Engineer: How does a nanobody grip a site that mixes exposed hydrophobic side chains with neighbouring opposite charges? The target is an Aeromonas YgdI/YgdR family lipoprotein: MRFSMVLLCCALGVTACSSQYIMSTRDGKLITTDSRPKLDESTGMYRYYDEEGREMLIRKDDVTQIMER

The starting nanobody, numbered sequentially, is: QVQLQESGGGLVQPGGSLRLSCAASGSILRFHVLGWYRQDPGKGRELVALINSAGGTIYAGSVKGRFTISRDNAKNTVYLEMSSLKPEDTAVYYCNAVRRLEGGESEDFWGQGTQVTVSS

A model of the two together, with the target as the first chain:
């Protein structure tokens, strides 16, 4: 089962099984998310999701850097 | 099994410098991202710096301009050069390595930590 391979990865004591993204902001904060931030060109906002799955928005102009972890 | 061993911590006066090293038990070329985190007593670990396989870096704002992350692939070692140290930089510093798995998932490895104390 494909699901068993994912569970085995997590059960082997590793702290994370999914990719993360780090956004840096103009004020020097680092934001960690499990989903790739998506830019909405019409609003100028990046959309991402926190660990509870809640939708979060941040202005493109407030983001200085995005790195996949 | 991957092992990470930090070294270079210690006691230093404010304004001083330290170089942390993280030696890996095998090739660091297999890691997508390498980094340093730190932990204050009673709090969670906070990200200090990351370096990816292309040499791109990201820093916490509180250390930007004072700390430099680098990697030496031939020595399988990650460094954190710390300068202009402040009492607020006092923490246990942990090395972290991330390996990308097939399917886009990832696997984290951690060292045991090295204490940095900045005190007059």
């Amino acid at each position: 089962m494909r699901f068993s391979m994912v569970l085995l990865c997590c059960a082997l004591g590793v702290t994370a099984c999914s990719s993360q993204y780090i956004m840096s902001t103009r004020d020097g904060k680092l934001i960690t998310t499990d989903s790739r931030p998506k830019l909405d060109e019409s609003t100028g906002m990046y959309r991402y999701y926190d660990e509870e799955g809640r939708e979060m928005l941040i202005r493109k102009d407030d983001v200085t850097q995005i790195m996949e972890r | 099994q991957v092992q990470l061993q930090e070294s270079g911590g210690g006691l230093v006066q404010p304004g001083g410098s330290l170089r942390l090293s993280c030696a890996a038990s095998g090739s660091i070329l297999r890691f997508h991202v390498l980094g340093w985190y730190r932990q204050d007593p009673g709090k969670g670990r906070e990200l200090v710096a990351l370096i990816n396989s292309a040499g791109g870096t990201i820093y916490a704002g509180s250390v930007k301009g004072r700390f430099t992350i680098s990697r030496d692939n031939a020595k399988n070692t990650v460094y954190l050069e710390m300068s202009s140290l402040k009492p607020e930089d006092t923490a246990v510093y942990y090395c972290n390595a991330v390996r990308r798995l097939e399917g886009g998932e990832s696997e984290d490895f951690w060292g045991q930590g090295t204490q940095v104390t900045v005190s007059s």

Analyst: It has to cover the nonpolar surface and satisfy the charges. Binder L47, L50 and I58 lie across target I22, L30 and M67. Binder Y37, N96 and D108 make polar bonds to target R69, while binder R100 pairs with target E68. All structures and outcomes here are model predictions, and experiments could disagree.

Engineer: Does L101→R + E105→Y, in CDR3, reduce affinity?

Analyst: No, predicted affinity rises, and this becomes the working design. Position 101 has no stable contact either way, and Y105 only grazes target C17, where glutamate packed, so the contacts leave the gain unexplained.

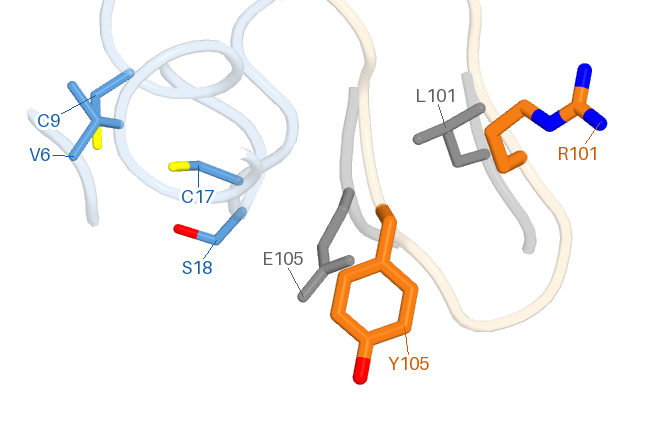
L101→R + E105→Y near target C17 and S18, with old side chains gray, new ones orange and target residues blue. The close-ups each come from a single predicted structure, whose polar contacts are dashed; only those that persist from model to model count as bonds in the text.

Engineer: Does L50→S + Y59→V + Y105→F help or hurt?

Analyst: It hurts badly, with no reliable pose predicted. Both tyrosines touched the target lightly, whereas L50 in CDR2 rested against target M67 and R69. Losing that hydrophobic cover is a plausible cause, though not isolated.

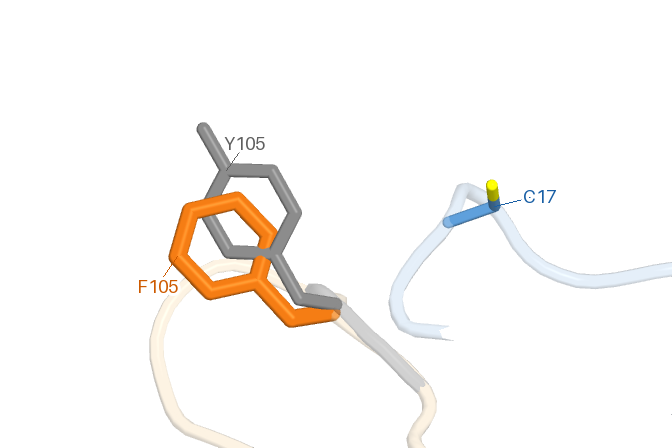
Y105→F beside target C17, overlaid on the earlier pose.

Engineer: What does H32→V + S106→T + D108→Q do to the bound state?

Analyst: It is strongly destabilised in the model, leaving no credible pose. H32 in CDR1 lay against target R69, and S106 in CDR3 made only glancing contacts. I suspect D108, also in CDR3, since neutral glutamine cannot reproduce its salt bridge to R69.

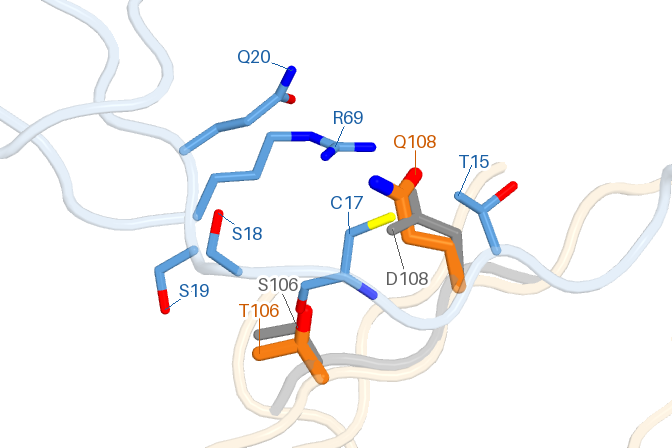
S106→T + D108→Q near target C17, S19 and R69, overlaid on the earlier pose.

Engineer: Gain, loss or no change from N52→Y + I58→N, in CDR2?

Analyst: A predicted loss, with the pose uncertain. N52 touched target M67, while I58 spanned I22, S24, L30, Q65 and M67. Polar asparagine probably suits that largely nonpolar surface poorly, although the bulky tyrosine could contribute.

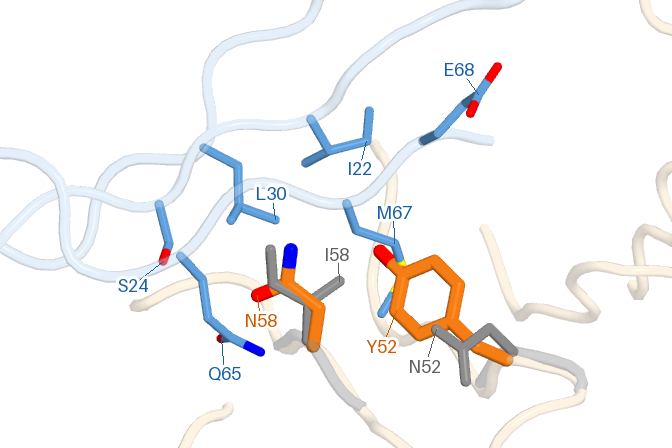
N52→Y + I58→N near target I22, L30 and M67, overlaid on the earlier pose.

Engineer: Does the V33→S variant bind more tightly than the working design?

Analyst: Yes, more tightly by prediction, and it is carried forward. This CDR1 valine pressed on target R69, which serine merely brushes, and framework A60 now meets target L30. A smaller side chain may let the binder settle better.

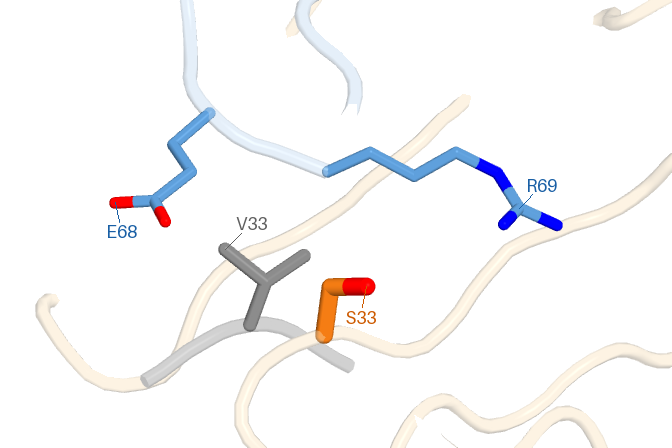
V33→S beside target E68 and R69.

Engineer: Does R100→P + Y105→D lower affinity?

Analyst: Yes, predicted affinity falls sharply, and no dependable pose emerges. R100 hydrogen-bonded to target S19 and paired with E68, while Y105 lay against G13. Proline cannot make those side-chain bonds and may distort CDR3.

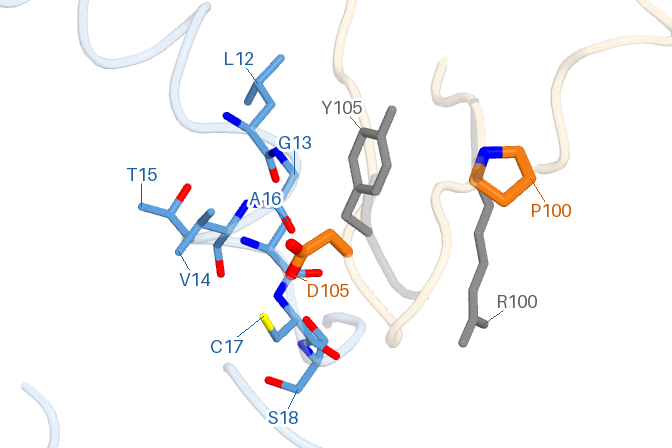
R100→P + Y105→D near target G13 and C17, overlaid on the earlier pose.

Engineer: Is L50→P + Y105→D helpful or harmful?

Analyst: Harmful, the model suggests. P50 keeps target M67 but loses R69, and D105 gives up G13. The pose shifts: binder S33 and N52 gain contacts, but T57 loses its backbone bond to target Q65, V98 leaves R69, and R100 leaves E68. Proline may disturb the strand beneath CDR2.

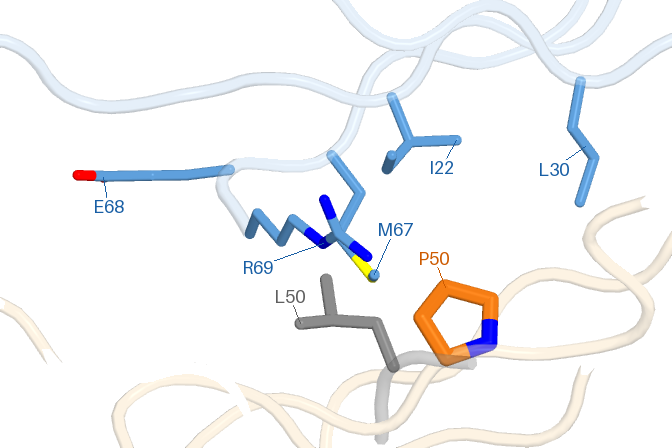
L50→P near target M67 and R69.

Engineer: How does S33→T + T57→Y affect the bound state?

Analyst: It is predicted to be destabilised. Y57 in CDR2 preserves the backbone bond to target Q65, while T33 restores packing on R69. Threonine is branched like the original valine, which fits a preference for something smaller, but tyrosine could also be responsible.

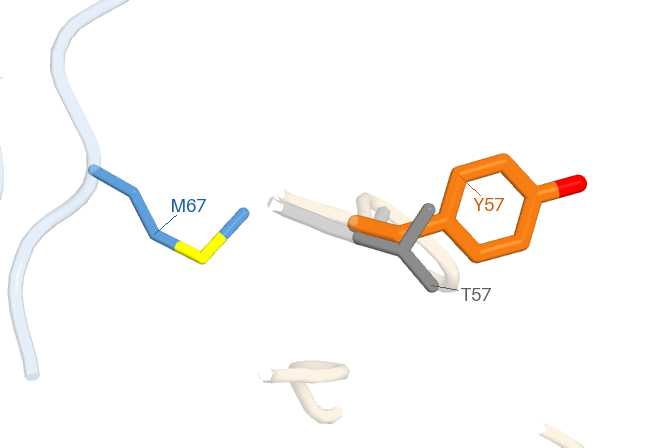
T57→Y near target M67.

Engineer: Is S33→R + Y59→F a gain or a loss?

Analyst: A large predicted loss, with no trustworthy pose. S33 skimmed target R69, and Y59 skimmed L30. Arginine would put bulk and positive charge beside another arginine, which seems costlier than removing a tyrosine hydroxyl.

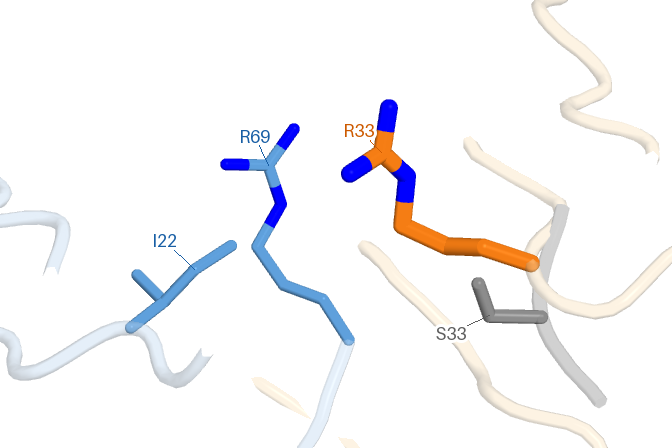
S33→R near target I22 and R69.

Engineer: Does R100→K alone tighten binding?

Analyst: No, modelled binding is about as tight, so arginine stays. Lysine retains the bonds to target S19 and E68 and adds one to the R69 backbone. Binder H32 and S106 gain hydrogen bonds, while L50 loses target M67. Either positive side chain appears to serve.

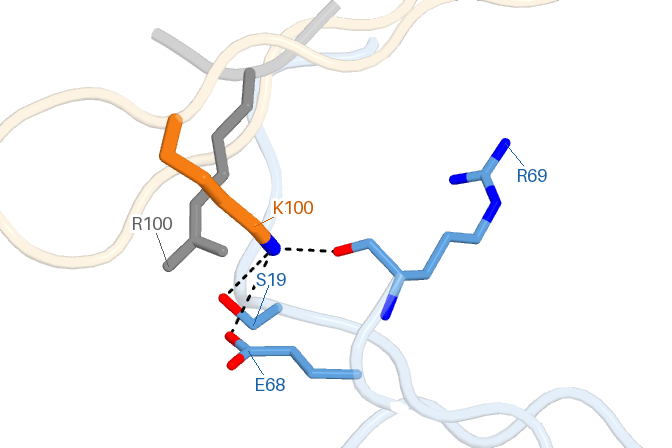
R100→K beside target S19, E68 and R69.

Engineer: Does R100→L + G104→Y cost affinity?

Analyst: Yes, predicted affinity drops steeply, and the pose is unresolved. Leucine cannot bond to target S19 or E68. G104 hardly touched C17, but tyrosine could also restrict the flexibility of CDR3.

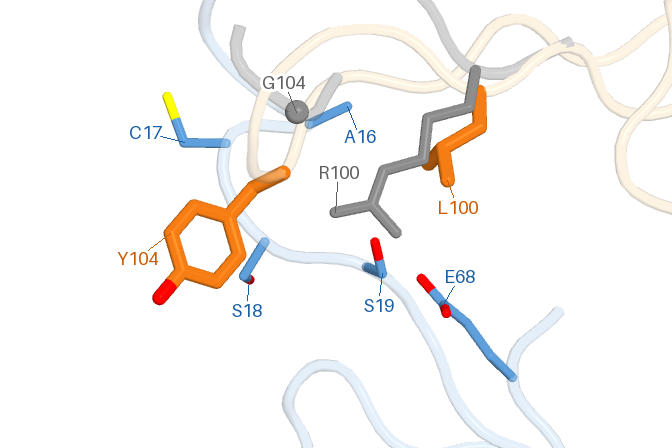
R100→L + G104→Y near target C17, S19 and E68, overlaid on the earlier pose.

Engineer: Does N96→F + Y105→R help or hurt?

Analyst: Neither, by prediction, and it is not kept. F96 in CDR3 trades a hydrogen bond to target R69 for packing, and position 105 moves from target G13 to A16. R100 also bonds to the R69 backbone. An aromatic face against arginine may compensate for the lost bond.

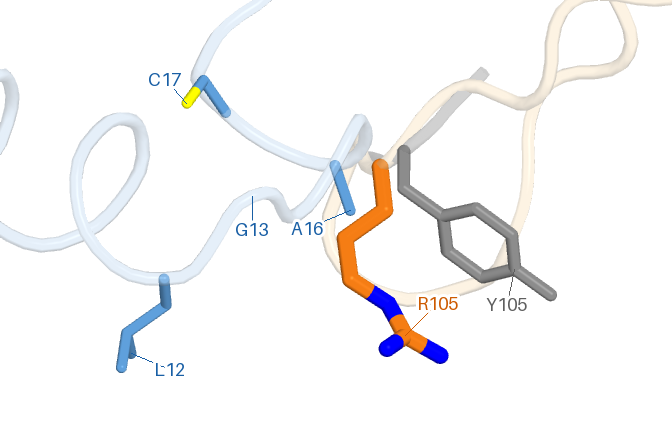
Y105→R near target G13 and A16.

Engineer: What is the impact of S106→M + E107→W on the bound state?

Analyst: It is essentially unaltered in the model, so the working design stands. Neither CDR3 position holds the target before or after. The salt bridges from binder R100 and D108 disappear, perhaps offset by S33 meeting target R69 and N52 bonding to the E68 backbone.

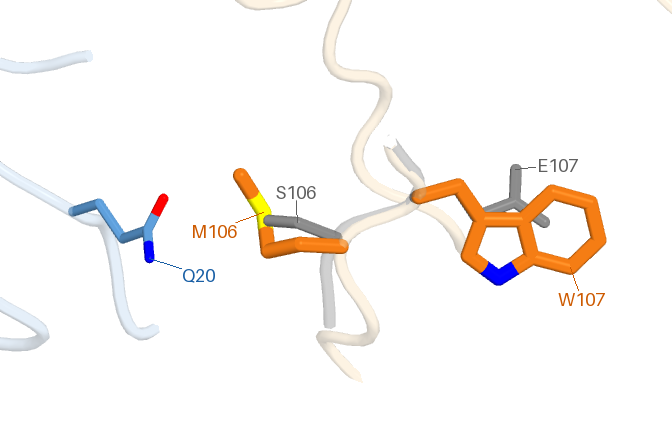
S106→M + E107→W near target Q20, with the old binder overlaid on the new pose.

Engineer: Gain, loss or no change from L50→Y + I58→V?

Analyst: A large computed loss. Y50 adds contact with target I22 and a hydrogen bond to R69, but the shorter V58 no longer reaches S24 or L30. Lost coverage or crowding by tyrosine may outweigh the added contacts.

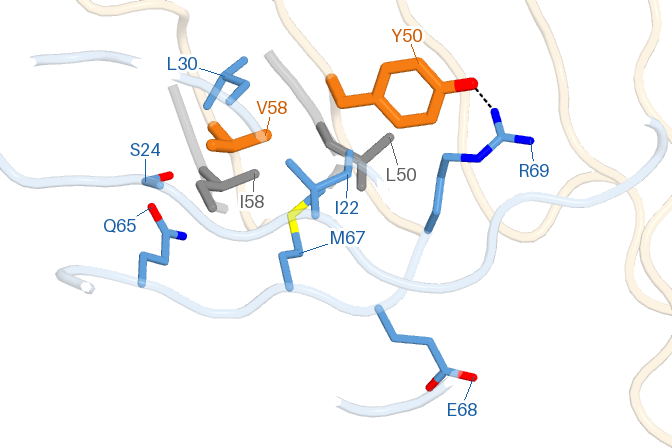
L50→Y + I58→V against target I22, S24, L30, M67 and R69.

Engineer: Does H32→K + G56→E + R100→K bind more tightly?

Analyst: Yes, binding is predicted to tighten, making this the working design. H32 had no lasting contact by this stage, whereas K32 pairs with target E68, bonds to the R69 backbone and packs against R69. K100 lets go of S19 and E68, and position 56 in CDR2 still just grazes M67. Since R100→K alone was neutral, K32 taking over E68 is the likeliest explanation, though it is not isolated.

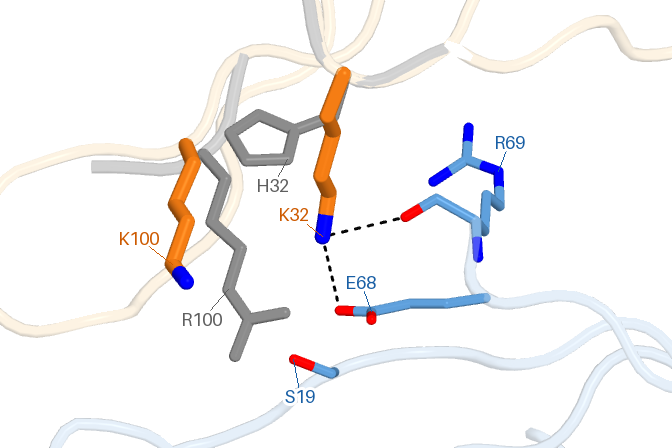
H32→K + R100→K near target S19, E68 and R69, with the old binder overlaid on the new pose.

Engineer: Does E56→P + G104→Y reduce affinity?

Analyst: Yes, predicted affinity decreases. P56 still grazes target M67, while position 104 exchanges light contact with C17, S18 and S19 for packing on M5. Binder N52 and Y105 gain contacts, but L50 loses M67. Replacing a loop glycine and introducing proline may both constrain the fit.

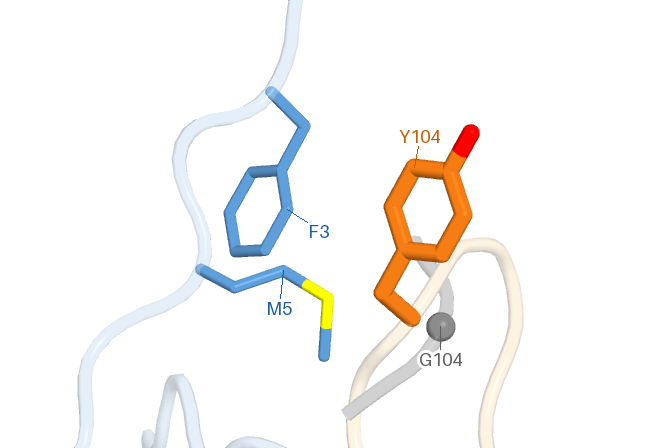
G104→Y near target F3 and M5, with the old binder overlaid on the new pose.

Engineer: Which design is best overall?

Analyst: The one combining L101→R + E105→Y, V33→S and H32→K + G56→E + R100→K. It is predicted to bind far better than the start, with a confidently modelled interface: QVQLQESGGGLVQPGGSLRLSCAASGSILRFKSLGWYRQDPGKGRELVALINSAGETIYAGSVKGRFTISRDNAKNTVYLEMSSLKPEDTAVYYCNAVRKREGGYSEDFWGQGTQVTVSS

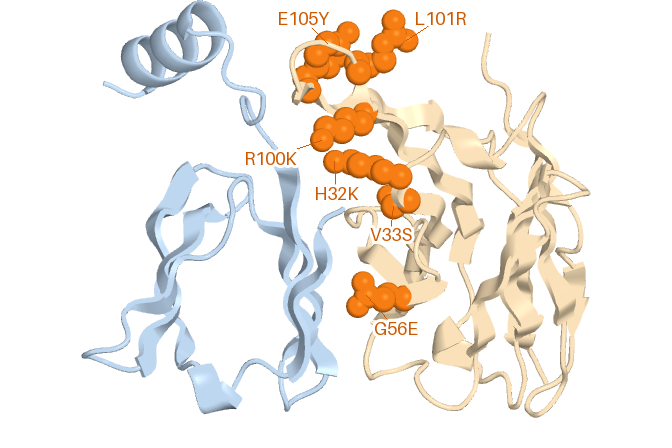
The final complex, with the target pale blue, the binder pale orange and changed side chains as orange spheres.

Engineer: What does this target want from a binder?

Analyst: The predictions favor aliphatic cover over target I22, L30 and M67, supplied by binder L47, L50, I58 and A60, alongside backbone bonds from T57 to target Q65 and G61 to target G28. They favor surrounding target R69 with binder Y37, N96, V98 and acidic D108, though phenylalanine seems tolerable at 96. Target E68 suits a positive partner, from position 32 or 100, and position 33 does best with a small serine.

The predictions argue against bulk or positive charge at 33, disturbing L50 or I58, and proline or leucine at 100. Those warnings come from combined replacements, so the blame on any one position remains an inference.